# Nanobody design against a Parcubacteria CMP/dCMP-type deaminase domain

The target was a CMP/dCMP-type deaminase domain-containing protein from the Parcubacteria group, possibly represented here by a single domain. The site spanned its N-terminal helix, neighbouring strands and two loops. The binder was a 118-residue nanobody (VHH), numbered sequentially along its chain. All structures and outcomes were computed predictions, not laboratory measurements.

Target sequence: MLNLIKEAQNIIEQHYVKGKHSVGAAIRTKSGKIYTGISINSQKVDLCSEWLAVGQALLAGDREIEMIVAVKRHEDGTFEIYPPCGLCRELYVTYCPEAQIILSEIKTSKAIDLLPSAWKKI

Starting nanobody: QVQLVESGGGLVQPGGSLRLSCVASGFTNDIGNLNWFRQAPGKEREFVAGVWFIVYVTYYADSVKGRFTVSRDDAKNTVYLQMNSLKPEDTGVYYCKRYDGEGDIHLWGQGTQVTVSS

Predicted structure:
């Protein structure tokens, strides 16, 4: 938990661009590796940083995701842990339902519990 | 009732040191992160430094890196700002700020004056 919050904060601090990149994500897999992502904001859609972090782990063949956090860098330079949006919750149910999602310094939830009654393909 | 109270400001000469305190009270749960801001006369408040209270991750504005250090005392619900090698441009009112657990309400303290002059 401690190291992962720091990693998400560090990646967004390094790549912050007002209006384009304001959220960083970090995931840790069972291998012990950490993968990071940044949000990508466009005129029609904002892609969550968690999608990029998960995508990097999948490309590496490192699919057993254990823990996930996202950290917002505000324009004033402060940071806040962000809960996953609905799109990210669906991503988790599909790819890492048992992962622990950091919601605060003292609270985690299992990913599958964050999207109850999720629509599923057969 | 959640409250933040800053203290420890004063008058110091350039190159001197001060330690500010921010005492948090009225929390029943997670304090969250606490951030120091400062406001010089005629300027906007600017971020100085912050800390994730429980995991103890600190972060700093570039202008104070290497000179200022944030620490905390769990037992006292207190965050400290150790300010070393103070410069005249560090002069201002220093505020402690907290985001609430829901991310919408900003809680500020009343501020403490720091004056660095020869």
């Amino acid at each position: 938990m401690l190291n992962l919050i720091k990693e998400a904060q560090n990646i967004i601090e390094q790549h912050y661009v007002k209006g384009k990149h304001s959220v960083g994500a970090a995931i840790r897999t069972k291998s012990g590796k950490i993968y990071t992502g940044i949000s990508i904001n466009s005129q029609k859609v904002d892609l969550c940083s968690e999608w990029l972090a998960v995508g990097q782990a999948l490309l590496a063949g490192d699919r057993e995701i254990e823990m996930i956090v996202a950290v917002k860098r505000h324009e004033d330079g402060t940071f806040e842990i962000y809960p996953p949006c609905g799109l990210c919750r669906e991503l988790y149910v599909t790819y890492c339902p048992e992962a622990q999602i950091i919601l605060s310094e003292i609270k985690t939830s299992k990913a599958i519990d964050l999207l109850p009654s999720a629509w599923k393909k057969i | 009732q959640v409250q933040l109270v800053e203290s420890g400001g004063g008058l110091v000469q350039p190159g001197g040191s001060l330690r500010l305190s921010c005492v948090a009270s009225g929390f029943t749960n997670d304090i969250g992160n606490l951030n120091w801001f400062r406001q010089a006369p005629g300027k906007e408040r600017e971020f100085v430094a912050g800390v994730w209270f429980i995991v103890y991750v600190t972060y700093y504005a570039d202008s104070v890196k290497g000179r200022f250090t944030v620490s905390r005392d769990d037992a006292k619900n207190t965050v400290y700002l150790q300010m070393n090698s103070l410069k005249p441009e560090d002069t201002g009112v220093y505020y402690c700020k907290r985001y609430d657990g829901e991310g919408d309400i900003h809680l500020w303290g009343q501020g403490t004056q720091v004056t660095v002059s020869s």

In the starting model, the binder's CDR2 lay against target helix residues Leu2, Lys6 and Gln9, the strand from Phe79 to Ile81, and loop residue Glu105. CDR1 reached Thr78, Phe79 and Ile106, and CDR3 reached His74 and Thr78. The binder's framework residues Phe37 and Phe47 covered the target's turn from Asp76 to Thr78. This design was the first lead, and every edit was made in the binder.

1. With Asn35Ser in place, the current lead was predicted to remain the far better binder. Asn35, in CDR1, had packed against target Thr78, and the variant could not be placed reliably on the target. Serine is shorter and may have left a gap beside Thr78. The edit was dropped.

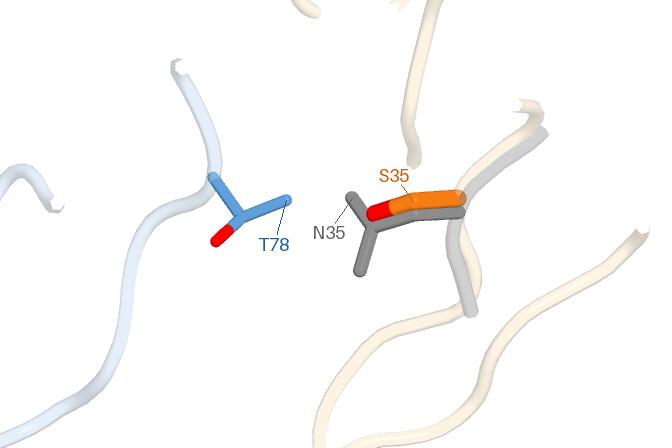
Asn35Ser beside target Thr78, with the old side chain gray, the new one orange and target residues blue. Only one of the repeated predictions is pictured each time, with dashes for its possible hydrogen bonds; the text counts only contacts that most of the models share.

2. In our screen, Ile54Glu + Tyr59Phe was predicted to weaken binding greatly. In CDR2, Ile54 had rested on target Glu105 and hydrogen-bonded to it through the backbone, while Tyr59 had lain against target Gln9 and Phe79. No dependable binding geometry emerged. A new carboxylate could have repelled Glu105, but loss of the tyrosine hydroxyl could also have mattered. Neither edit was kept.

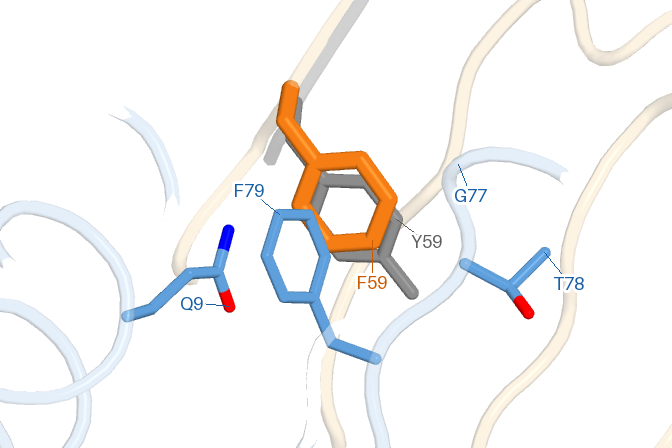
Tyr59Phe overlaid on the earlier pose, with target Gln9, Gly77, Thr78 and Phe79.

3. Relative to the current lead, Gly103Arg strengthened the predicted association. Gly103, in CDR3, had only grazed target Glu80, and the arginine made no persistent target contact, so contacts did not explain the gain. A positive charge may have suited this acidic neighbourhood from a distance, or the loop may have become less flexible without glycine. This variant became the current lead.

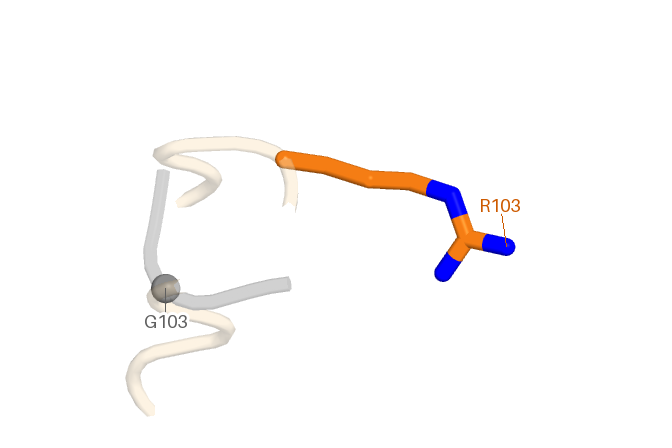
Gly103Arg, with the old binder overlaid on the new pose and no target residue close enough to draw.

4. For Trp52Leu + Thr58Val, predicted binding was much lower. In CDR2, Trp52 had hydrogen-bonded to target Gln9 and packed against Phe79, Glu80, Ile81 and Glu105, whereas Thr58 had only brushed Gln9. The variant's placement was uncertain. Leucine may have been too small to replace the broad ring, although the two edits were not separated. Both were discarded.

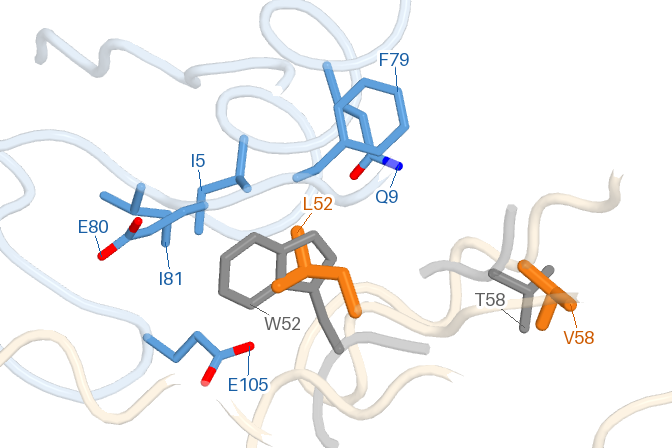
Trp52Leu + Thr58Val with target Ile5, Gln9, Phe79, Glu80, Ile81 and Glu105.

5. With Asn33Leu + Tyr59Trp present, the binder's hold was predicted to loosen sharply. Asn33, in CDR1, had hydrogen-bonded to the backbone of target Phe79, which a leucine side chain cannot do. Tryptophan also added bulk where Tyr59 had met target Gln9 and Phe79. Either could have contributed, and no trustworthy complex was obtained to distinguish them. The current lead stayed.

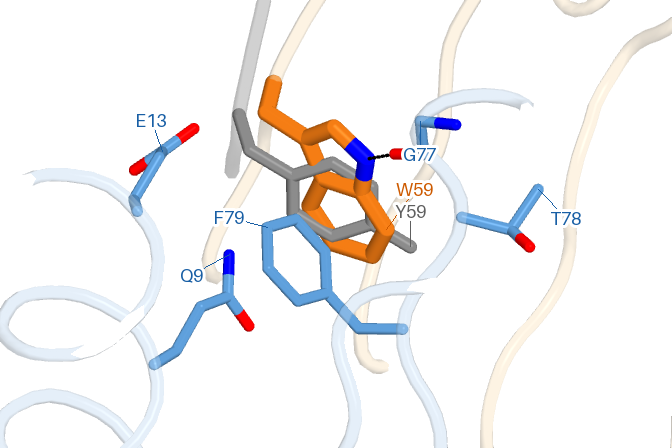
Tyr59Trp with target Gln9, Glu13, Gly77, Thr78 and Phe79.

6. Next to the current lead, the Asp30Phe variant was predicted to bind far worse. Asp30, in CDR1, had packed on target Ile106 while sitting near the like charge of Glu105. Phenylalanine removed that charge but found no stable contact. Instead, binder Ile31 met Ile106, binder Gly32 made a backbone hydrogen bond to Glu105, and binder Asp104 came near the like-charged target Glu80. This suggested an unhelpful rearrangement, and the edit was dropped.

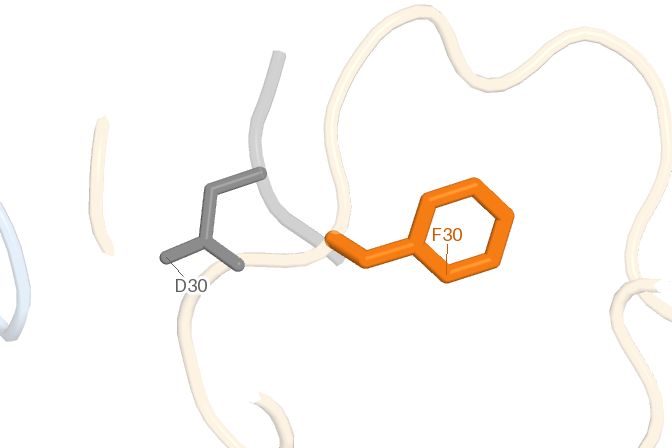
Asp30Phe, with the old binder overlaid on the new pose and no target residue within drawing range.

7. With Asp30Val, the current lead was expected to remain much the stronger binder. Valine offered a smaller hydrophobic group for target Ile106 and no charge to oppose Glu105, yet the model found no convincing arrangement. Aspartate may have helped to shape CDR1 in a way that valine could not. Asp30 was retained.

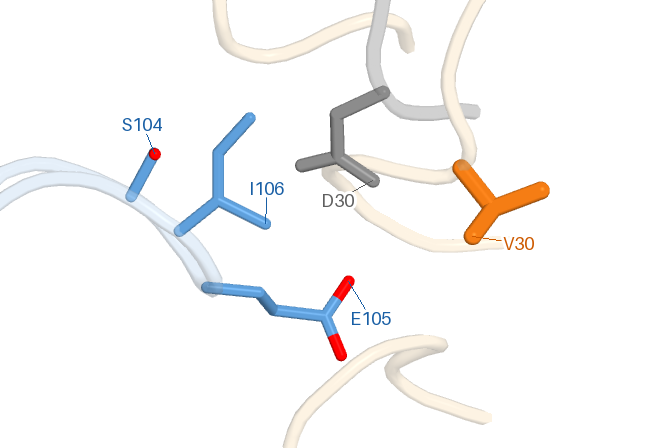
Asp30Val overlaid on the earlier pose, with target Ser104, Glu105 and Ile106.

8. Our screen predicted that Asn33Val + Tyr59Ser would weaken binding. Val33 lost the hydrogen bond to the backbone of target Phe79 and scarcely reached that residue. Ser59 still packed on Phe79 but no longer on Gln9. Binder Trp52 and Val55 gained contact with target Ile5, and binder Thr58 formed a backbone hydrogen bond to Gln9, but these apparently did not compensate. The pair was not kept.

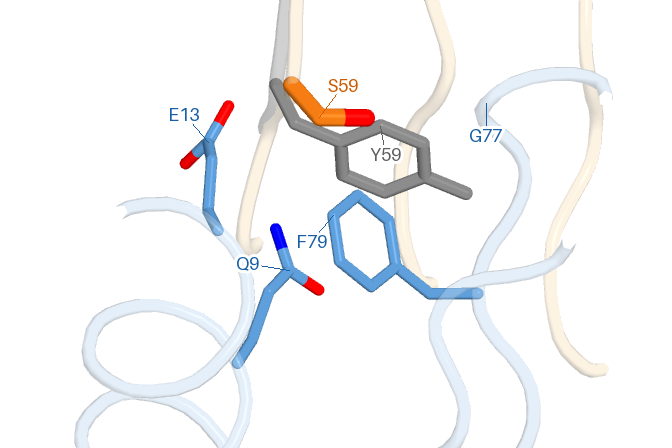
Tyr59Ser with target Gln9, Glu13, Gly77 and Phe79.

9. Relative to the current lead, Tyr59Glu greatly weakened the predicted association. The ring that had rested on target Gln9 and Phe79 gave way to a carboxylate, and the binder's position became unreliable. A charge was probably a poor partner for the nonpolar face of Phe79. Tyr59 stayed.

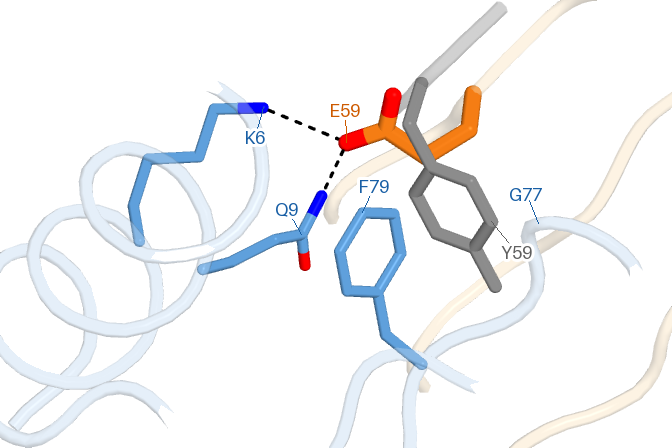
Tyr59Glu with target Lys6, Gln9, Gly77 and Phe79.

10. For Trp52Phe + Val57Ile, predicted binding was higher. Phe52 gave up the hydrogen bond to target Gln9, but kept the packing on Phe79, Glu80, Ile81 and Glu105 and added Ile5. Nearby in CDR2, Val57 had touched only target Lys6, while the longer Ile57 also reached Leu2 and Ile5. Binder Phe53 gained a backbone hydrogen bond to Glu105. Fuller hydrophobic packing against the helix was a plausible cause, though neither edit could be credited alone. Both joined Arg103 in the current lead.

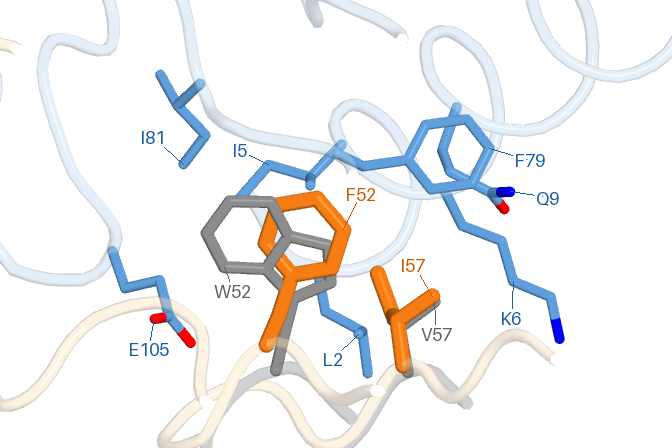
Trp52Phe + Val57Ile with target Leu2, Ile5, Lys6, Gln9, Phe79, Ile81 and Glu105.

11. Once Asp30Leu was introduced, the binder's modelled hold loosened considerably. Leucine did not maintain the aspartate's contact with target Ile106, and binder Tyr99, which in the current lead packed on target Glu80, lost that contact. A new salt bridge between binder Lys65 and target Glu13 was apparently not enough to offset these losses. The edit was dropped.

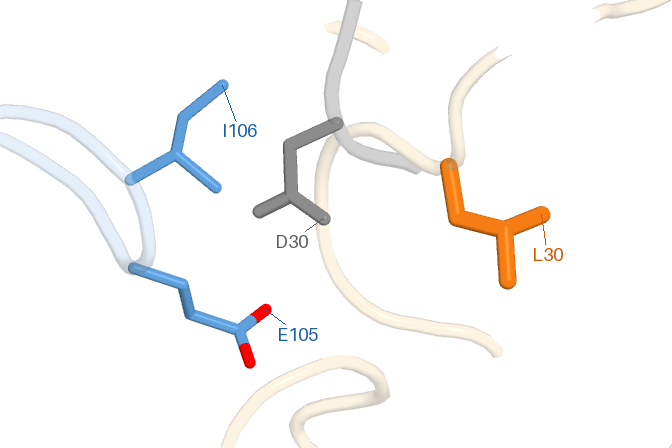
Asp30Leu with target Glu105 and Ile106.

12. Next to the current lead, a repeat of Tyr59Glu was predicted to bind much worse. In this background Tyr59 packed only on target Phe79, yet glutamate again left the complex poorly defined. The ring therefore seemed useful even without its Gln9 contact, and it was retained.

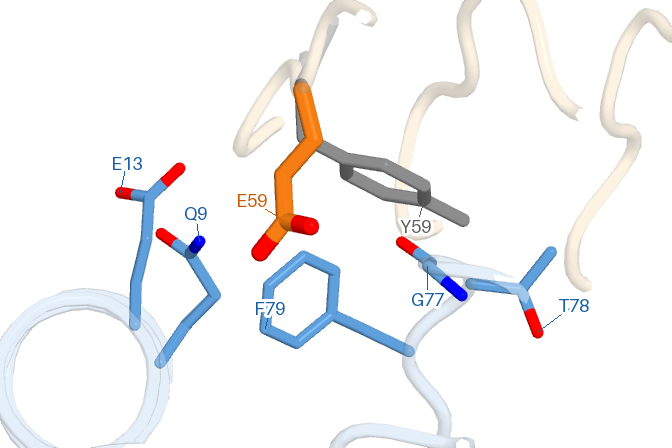
Tyr59Glu overlaid on the earlier pose, with target Gln9, Glu13, Gly77, Thr78 and Phe79.

13. With Asn33Ser, the current lead was predicted to stay far ahead as a binder. Serine lost the hydrogen bond to the backbone of target Phe79 and only skimmed Phe79 and Glu105. Binder Phe52 also lost contact with target Ile5. This single edit suggested that polarity alone was insufficient, and that the reach of the asparagine amide mattered. Asn33 stayed.

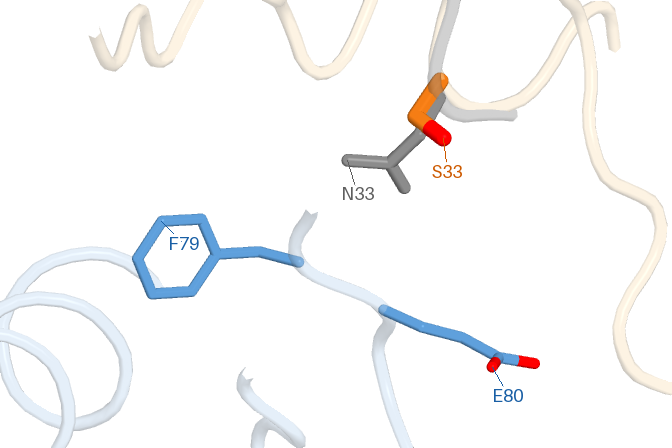
Asn33Ser with target Phe79 and Glu80.

14. In our screen, Asp30Arg was predicted to weaken binding severely. Reversing the charge might in principle have attracted target Glu105, but the arginine held no lasting contact there or with Ile106. Binder Phe52 came away from target Ile5, and binder Tyr99 from target Glu80. As with the hydrophobic replacements, losing aspartate seemed to unsettle the wider interface. The edit was discarded.

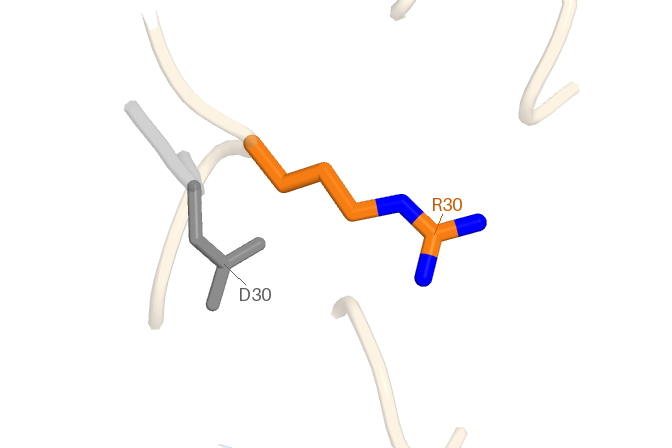
Asp30Arg, with the old binder overlaid on the new pose and no target residue near enough to show.

15. Relative to the current lead, Tyr59Arg weakened the predicted association by a wide margin. The tyrosine had packed on target Phe79, and with arginine no credible docking remained. Charges of both signs had now fared badly here, consistent with a preference for a neutral side chain. The current lead was unchanged.

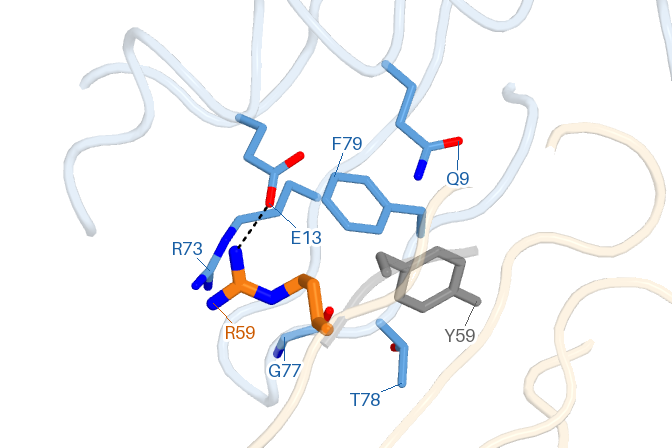
Tyr59Arg with target Gln9, Glu13, Arg73, Gly77, Thr78 and Phe79.

16. For Phe52Met + Gly101Ser, predicted binding was lower. Met52 kept the contacts with target Ile5, Phe79, Ile81 and Glu105 but lost Glu80. In CDR3, Gly101 had lightly touched Glu80, and serine made no consistent contact. Binder Lys65 gained a salt bridge to target Glu13. A flexible chain may have filled the site less well than a ring, but the CDR3 edit could also have been responsible. Neither was kept.

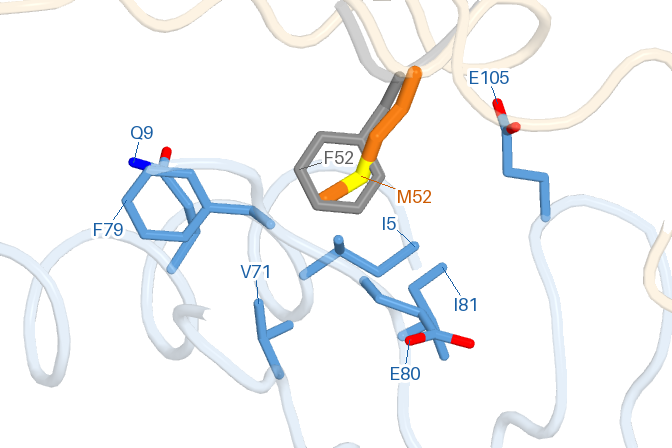
Phe52Met with target Ile5, Gln9, Val71, Phe79, Glu80, Ile81 and Glu105.

The best design overall was variant 10, carrying Trp52Phe + Val57Ile + Gly103Arg. It was predicted to bind far better than the starting nanobody, and its interface was modelled with confidence.

Final nanobody: QVQLVESGGGLVQPGGSLRLSCVASGFTNDIGNLNWFRQAPGKEREFVAGVFFIVYITYYADSVKGRFTVSRDDAKNTVYLQMNSLKPEDTGVYYCKRYDGERDIHLWGQGTQVTVSS

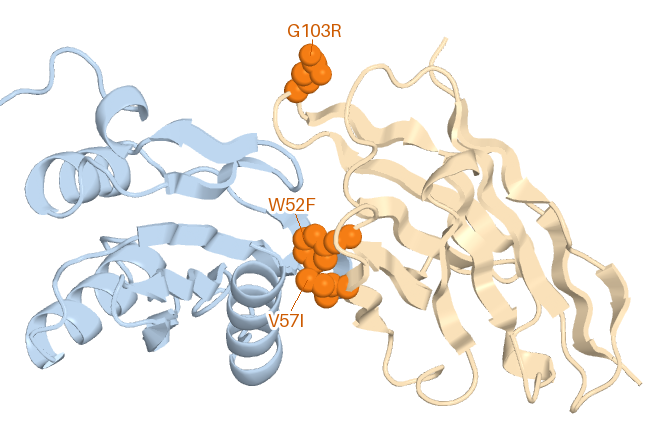
The whole final complex, with the target pale blue, the binder pale orange and side chains that differ from the start as orange spheres.

The predictions favored an interface centred on CDR2. They preferred an aromatic ring at binder position 52, against target Ile5 and the Phe79 to Ile81 strand, with phenylalanine there and isoleucine at 57 together covering the helix. Binder residues 53 to 55 held target Glu105 through backbone hydrogen bonds, and Tyr59 rested on Phe79. In CDR1, the predictions favored Asn33 for the Phe79 backbone, Asn35 against Thr78, and Asp30 beside Ile106 despite the neighbouring negative charge. Arginine was favored at 103 without a steady contact. Binder Phe37, Phe47 and Tyr99 completed the interface but were never varied.

The predictions argued against shortening Asn33 or Asn35 to serine, placing either charge at 59, and replacing Asp30 with a hydrophobic residue or arginine. Non-aromatic residues at 52 and glutamate at 54 also fared poorly, although each was tried only alongside another edit.